# Swaps in a minibinder against a flavin reductase like protein

An arginine on a helix near the target's N terminus gives this site a prominent positive charge, among tyrosines, small nonpolar residues and exposed backbone. The target is a flavin reductase like domain-containing protein from Hyphomicrobiales, possibly a single domain of it. All structures and binding changes here are computed predictions, not experimental observations.

Target sequence: MISIDLFKHGMRRLAAGVCVITTLDQGRRTGLVATSVTSFSADPPSLLMCVNRSSQSHEAVSRSGIFCANILSHADADFAVLFSAAATREQAFAARDWRELETGAPALASAVASFDCRVIKEEPFRSHTIFVGEIMDTLLPNRDIEPLVYMGGSYMTTSRAQPRQRELAMVDRIGFSDL

Starting binder sequence: SNFALDFALSLQNGYLDAKEVKEALKEAKETSDSPKVFFSELKDKYPDFFADKDYTDKDAEEVFAIFQ

Folding the sequences together gives this model.
């Protein structure tokens, strides 16, 4: 059996998008920050997430049967910190714009993408529960938004793999007539 | 901060045990320098989590204030 330290070091090399998971439970909005969101199937269109059972929001997702998975922008690191703790979560909610889609779970208007879900499977195992969500609706902005990525114990964003130096040189020339 | 986000995600992922963190918070609240005591207790339990990171007394204050 692998040591916990080796397990953690290995998993941190897997670059992962940072998401905010939101739900509405008994009229109260809540949620958690997670890096465990992944596509599950197209039949039906669905995603999967793993939620720590010790999270106060775990029961809210289980009881309500709904959630929205909101992929965060690179600019959202401080928001994610505030959102992750009960004492500051409402401050974080108030600092952003939210829409209501099919389920009623708060959908983040500024997200890279939002997936509004109904829970179709709930599988608890030891410290975590696997939730499978059927995607009922989405918010998909018509622009490229650089994501917030967690890797190596740090957060970062992405850029395209750069096989061509010409595009960087053309960017350097852009302000030529405007300088 | 980068440290605070890593802490939050480590809790969610189970790399830091939520029950142990809650107990360390409870014990630290009974002291006059709670953020420092909190981090000291966690460092004893999770030396690898702290060893590969730059962090400051401000990080301890932020994490203690947010997660208590």

The 68-residue binder meets the target mainly through its first helix and the following loop. Swaps always refer to the binder. Each candidate is built on and compared with the current lead, initially the starting design.

## 1. Q12T and I66W

Swapping Q12T and I66W together is strongly disfavored by the calculation. In the current lead, binder Gln12 of helix 1 rests on target Ala34 and hydrogen-bonds to the backbone of Cys50 and Asn52, while binder Ile66 of helix 4 only grazes the surface around target Ala85. The candidate has no reliable bound arrangement. Threonine may be too short to reach that backbone, or tryptophan too bulky to fit.

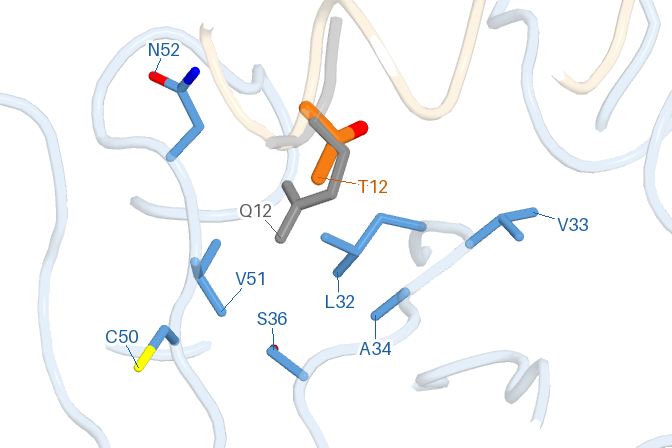
Q12T near target Ala34, Cys50 and Asn52, with the old side chain gray, the new one orange and target residues blue. Only one of the repeated predictions is pictured each time, with dashes for its possible hydrogen bonds; the discussion ignores those that don't recur across predictions.

## 2. L9Y

With L9Y, predicted affinity decreases. Binder Leu9, in helix 1, lies against target Val33, Ala34, Thr35 and Tyr150; tyrosine retains only Thr35 and Tyr150. Binder Gln12 also loses its Ala34 contact and its hydrogen bond to the Asn52 backbone, suggesting that the larger ring disturbs the seating of the helix.

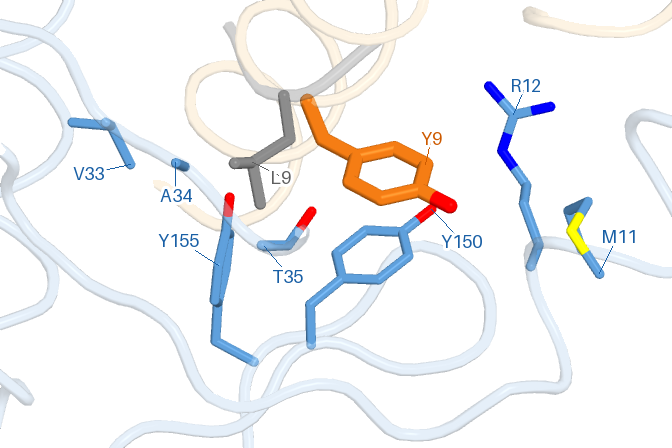
L9Y with target Val33, Ala34, Thr35 and Tyr150.

## 3. F49S and F67Y

The predicted effect of F49S with F67Y is negative. Binder loop residue 49 only brushes target Arg12 as either phenylalanine or serine. In helix 4, Phe67 sits on target Ser84 and Ala85, whereas tyrosine finds no lasting contact, although binder Ile66 moves onto Ser84. Lost packing, at the interface or within the binder, could be responsible.

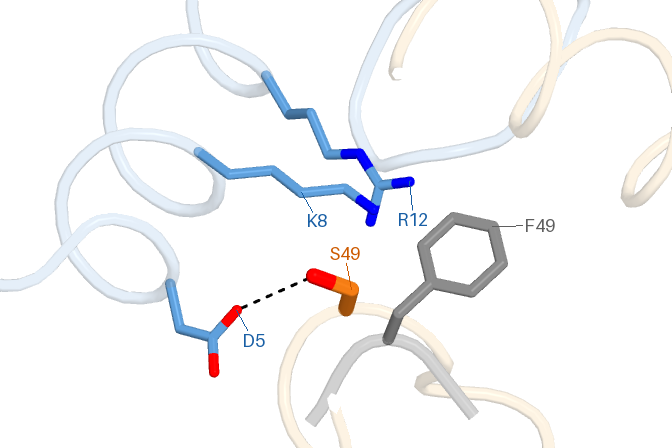
F49S with target Asp5, Lys8 and Arg12.

## 4. S10E and Y15F

Together, S10E and Y15F are predicted to stabilize the complex. In binder helix 1, the hydrogen bond from Ser10 to target Arg12 becomes a glutamate salt bridge, while binder Asp6 gives up its own bridge to that arginine. In the following loop, Tyr15 touches target Phe7 and Lys8; phenylalanine adds Met11, Arg12 and a backbone hydrogen bond to Lys8. Binder Leu5 also gains target Ala77 and Ala80.

Charge pairing and closer packing of a ring freed of its hydroxyl are both plausible contributors. Both swaps enter the current lead.

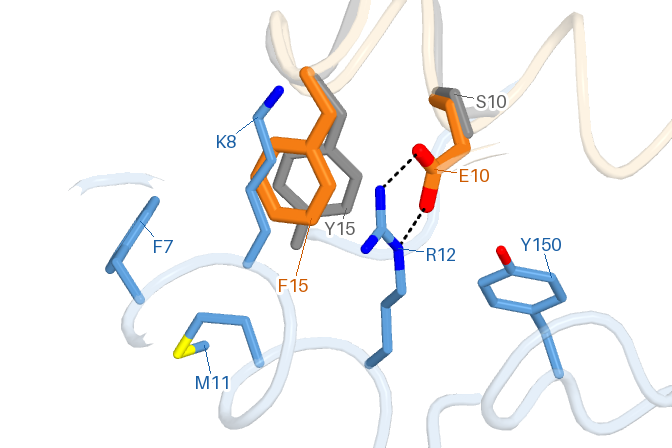
Y15F and S10E with target Phe7, Lys8, Met11, Arg12 and Tyr150.

## 5. Q12G and F15L

Predicted affinity decreases sharply with Q12G and F15L. No trustworthy complex emerges, so the new contacts cannot be read. Glycine removes the side chain that bonds to the backbone of target Cys50 and Asn52 and tends to loosen helices, while leucine offers less surface to target Phe7 and Met11. Either change could account for the loss.

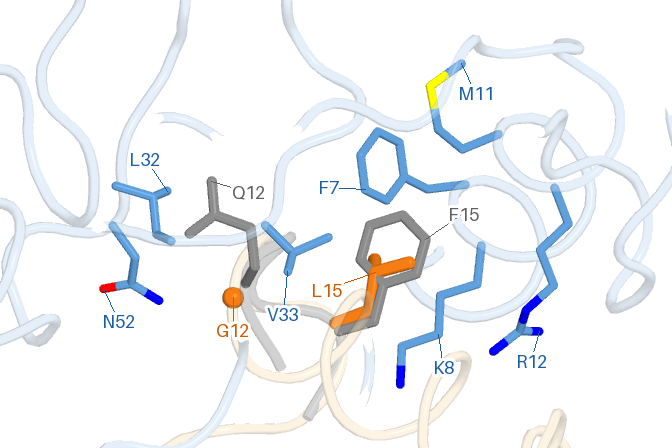
Q12G and F15L with target Phe7, Met11, Leu32, Val33 and Asn52.

## 6. L9F and N13I

The calculation heavily disfavors L9F combined with N13I. Both lie in helix 1, where Leu9 nestles between target residues 33 to 35 and the rings of Tyr150 and Tyr155, and Asn13 skims target Thr35 and His128. The binding mode becomes uncertain. Crowding by a ring at position 9 would agree with L9Y, but N13I may also contribute.

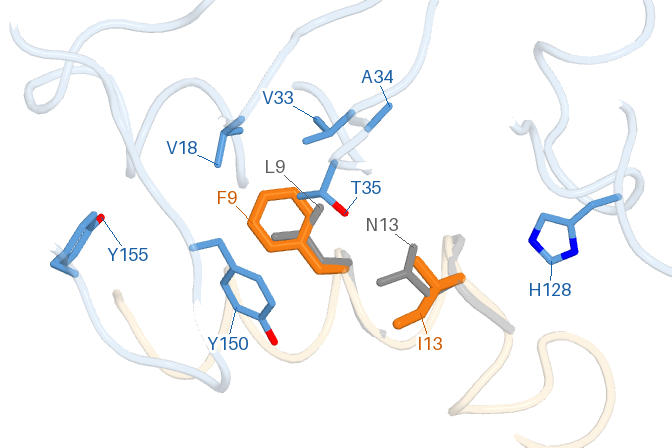
L9F and N13I with target Val33, Thr35, His128, Tyr150 and Tyr155.

## 7. A4L and F49L

A4L and F49L have a large negative predicted effect. Leucine at position 4 of helix 1 touches target Val81 just as alanine does, and Leu49 loses the faint contact with target Arg12. Binder Leu5 trades target Ala77 for Val33, and binder Asp6 turns from Tyr150 to Tyr155. The added bulk may shift the helix, though these modest changes do not fully explain the size of the drop.

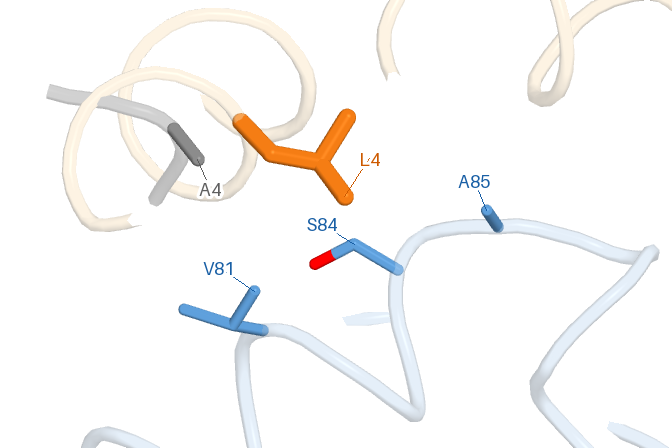
A4L with target Val81, Ser84 and Ala85.

## 8. L5Q

L5Q alone is predicted to destabilize the complex substantially. Binder Leu5, in helix 1, fills a largely nonpolar patch formed by target Ala77, Ala80, Val81 and Tyr155. Glutamine keeps only Val81 and Tyr155, and binder Asp6 loses its backbone hydrogen bond to Tyr155. A polar amide is probably a poor match for a surface that offers it little hydrogen bonding.

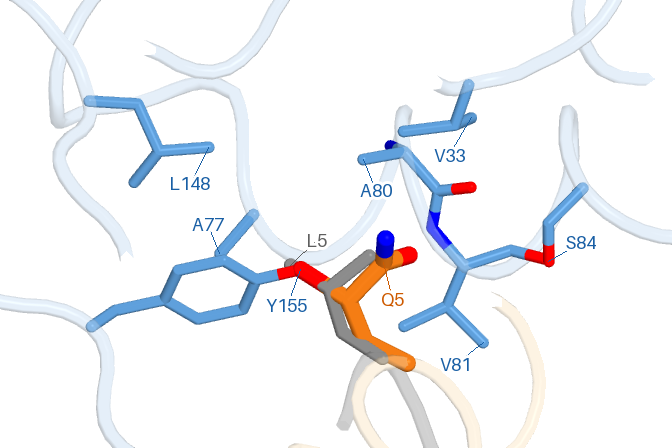
L5Q with target Ala77, Ala80, Val81 and Tyr155.

## 9. L5W, L11T and I66M

For L5W, L11T and I66M together, predicted affinity decreases steeply. Tryptophan loses target Ala77 but reaches Val18, Leu148 and Tyr150. Binder Thr11 preserves leucine's backbone hydrogen bond to target Asn52, and Met66 settles on target Ala85. However, binder Ala4 leaves Val81, and the links from binder Asp6 and Leu9 to Tyr155 weaken. The indole may wedge helix 1 outward despite its wider reach, although no swap is isolated here.

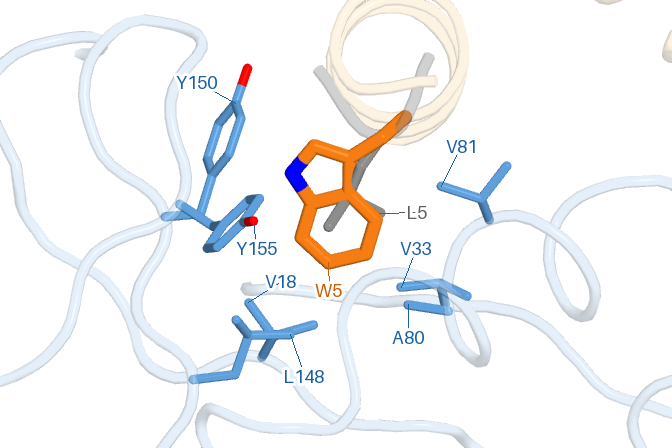
L5W with target Val18, Ala80, Val81, Leu148, Tyr150 and Tyr155.

## 10. A4M

The single swap A4M is disfavored by the calculation. Methionine finds no partner beyond target Val81, which alanine already touches. Binder Leu5 loses target Ala77, as it does in the A4L candidate, and binder Asp48 loses a salt bridge to target Lys8. A small residue here probably lets the helix lie closer.

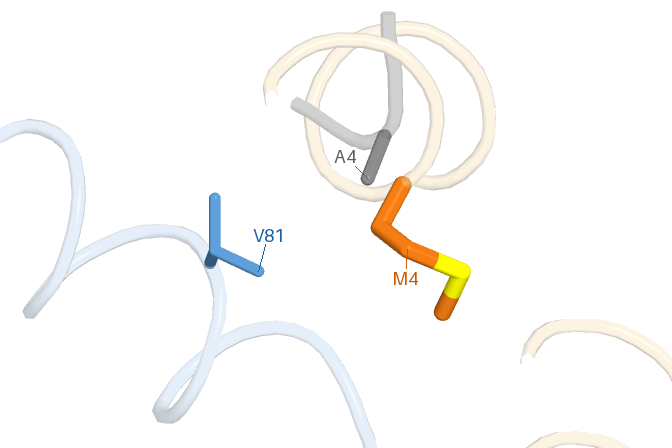
A4M with target Val81.

## 11. A8N and F67M

Pairing A8N with F67M is predicted to destabilize the complex. Binder Ala8 of helix 1 hardly meets target Ser84, whereas asparagine presses against it and forms a hydrogen bond. Meanwhile, Met67 gives up phenylalanine's contact with target Ala85, and binder Ala4 leaves Val81. The new bond may not repay the lost packing, but the two swaps cannot be judged separately.

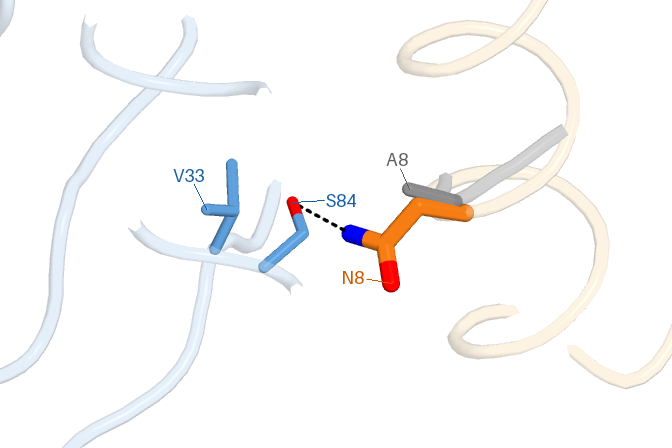
A8N with target Val33 and Ser84.

## 12. E10S, F15Y and V63I

The predicted effect is negative when E10S and F15Y restore the starting residues alongside V63I. Binder Ser10 cannot form the salt bridge to target Arg12, and Tyr15 withdraws from target Met11 and Arg12. Binder Asp48 also loses its bridges to target Lys8 and Arg12. Position 63, in helix 4, has no persistent target contact either way. This supports the Glu10 and Phe15 pair without showing which matters more.

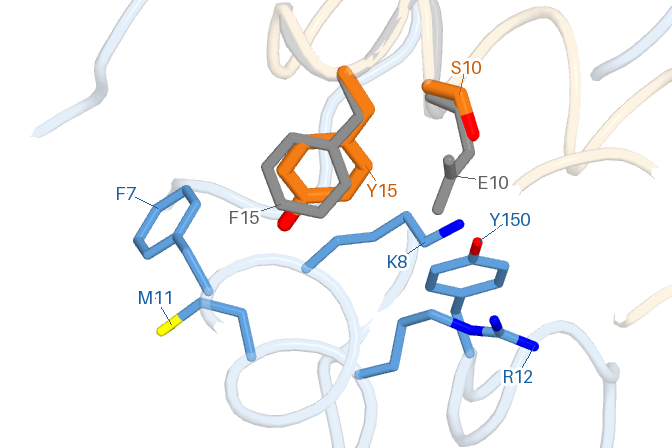
F15Y and E10S with target Phe7, Lys8, Met11, Arg12 and Tyr150.

## 13. Q12E

Predicted affinity increases with Q12E. Glutamate keeps the side-chain hydrogen bond to the backbone of target Asn52, and its own backbone still bonds to Asn52 and His128. It gives up Ala34 and the Cys50 bond, lying instead against target Leu32 and Asn52. A carboxylate is a strong acceptor for backbone NH groups, which may explain the gain, though the contacts alone do not settle it. Glu12 joins the current lead.

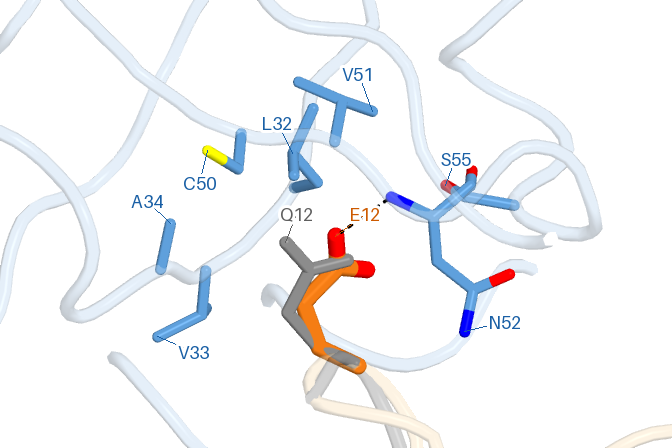
Q12E with target Leu32, Ala34, Cys50 and Asn52.

## 14. A4F

A4F is predicted to destabilize the complex severely. Where binder Ala4 fits against target Val81, phenylalanine leaves the binder without a dependable placement. Together with the leucine and methionine candidates, this suggests that position 4 has little spare room.

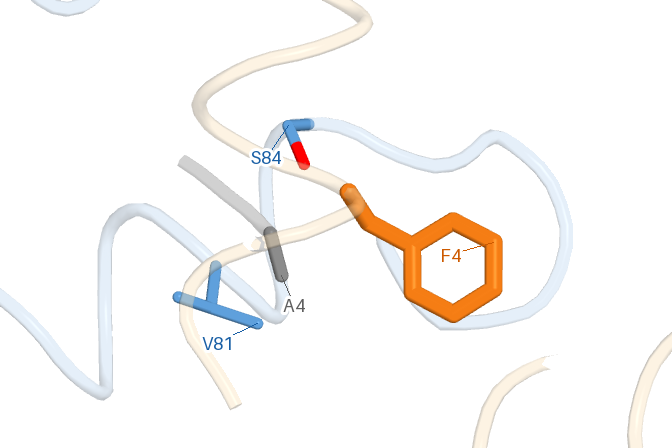
A4F with target Val81 and Ser84.

## 15. D6R and L11N

D6R with L11N, both in helix 1, gives a strongly negative predicted effect. Arginine still lies on target Tyr150 and Gly153, but exchanges aspartate's hydrogen bond to Tyr150 for one to the Gly153 backbone. Binder Asn11 retains the backbone bond to target Asn52, while binder Asn2 and Phe67 lose target Tyr155 and Ala85, respectively. Positive charge near target Arg12 may be costly, as may replacing a leucine that could support the binder's fold.

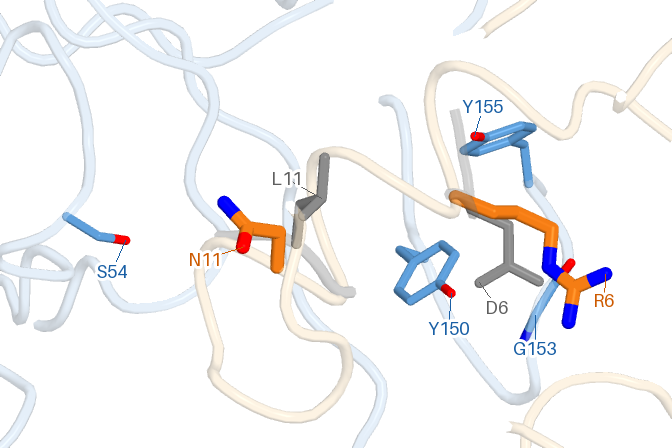
D6R and L11N with target Ser54, Tyr150, Gly153 and Tyr155.

## 16. E12F

With E12F, predicted affinity decreases greatly. Binder Glu12 tucks against target Leu32 and Asn52, but the phenylalanine candidate has no credible docked structure. The ring is bulkier and cannot hydrogen-bond to the Asn52 backbone, so this position appears to need a slender, polar side chain.

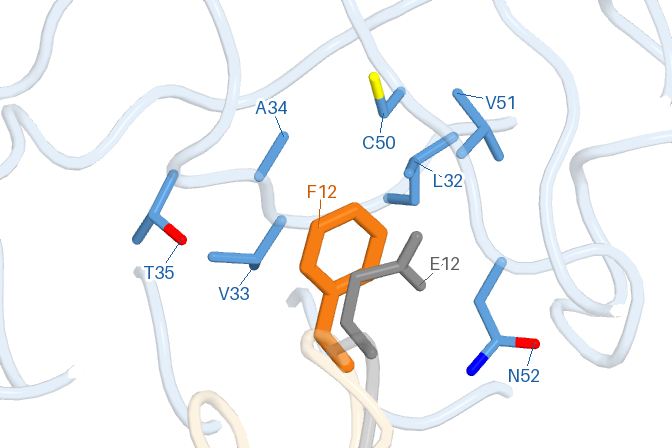
E12F with target Leu32, Val33, Cys50 and Asn52.

## 17. L9I, A18M and F67A

The combination of L9I, A18M and F67A is favored by the calculation. Binder Ile9 keeps target Thr35, Tyr150 and Tyr155 but releases Val33 and Ala34. In helix 2, Ala18 just reaches target Ser54, whereas methionine spreads across Asn52, Ser54 and Ser55. Binder Ala67 abandons target Ala85, while Ile66 gains Ser84. Binder Asp6 moves its side-chain hydrogen bond from Tyr150 to Tyr155, and binder Leu5 loses Val81.

Methionine's added coverage is a plausible source of the gain, but no candidate tests it alone. All three swaps pass into the current lead.

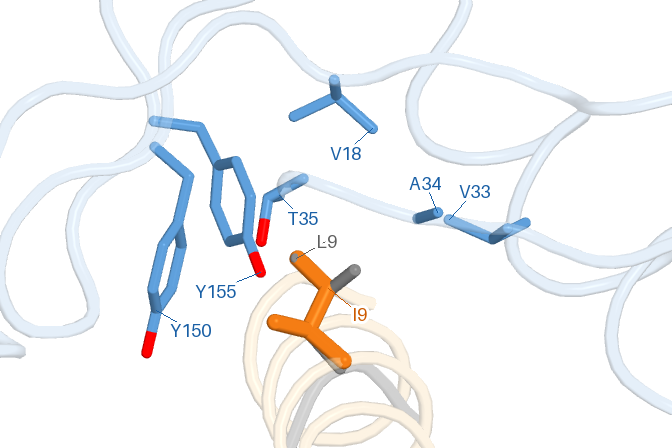
L9I with target Val33, Ala34, Thr35, Tyr150 and Tyr155.

## 18. A51E

A51E leaves predicted affinity essentially unchanged. Binder Ala51 lies in a loop with no regular target contact, and glutamate only glances off target His9. The position is probably too peripheral to matter much, and the swap is not kept.

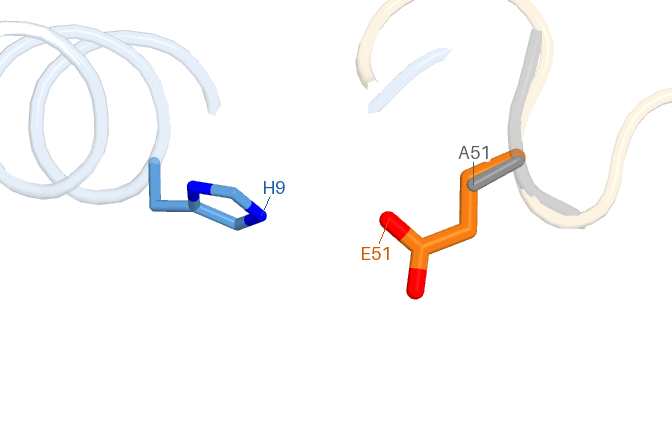
A51E with target His9.

## What the predictions favor

The best design is candidate 17, carrying L9I, S10E, Q12E, Y15F, A18M and F67A. Its modelled interface is confident, and its predicted affinity is far higher than that of the starting design.

Final binder sequence: SNFALDFAIELENGFLDMKEVKEALKEAKETSDSPKVFFSELKDKYPDFFADKDYTDKDAEEVFAIAQ

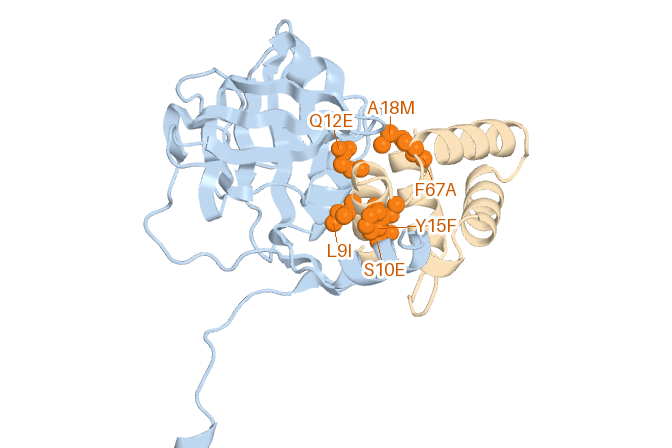
The final complex, with the target pale blue, the binder pale orange and side chains that differ from the start as orange spheres.

Helix 1 carries most of the interface. Single swaps give the clearest guidance: the predictions favor small alanine at binder position 4 against target Val81, nonpolar leucine at 5 against Ala77, Ala80 and Tyr155, and glutamate at 12 beside the Asn52 backbone. Position 9 appears to suit leucine or isoleucine between target Thr35 and the two tyrosines.

Grouped swaps give more tentative support to binder Glu10 paired with target Arg12, Phe15 against target Phe7 and Met11, and Met18 over the target loop at Ser54 and Ser55. Binder Asp6 stays throughout and ends up hydrogen-bonded to target Tyr155, while a large side chain at 67 is not required.

The predictions argue against bulk at position 4, a polar amide at 5, and aromatic rings at 9 or 12. Tryptophan at 5, arginine at 6 and short residues at 12 also warrant caution, though each appears only alongside other swaps. Overall, the calculation favors compact nonpolar side chains that let helix 1 sit close, with carboxylates facing the target's arginine and exposed backbone.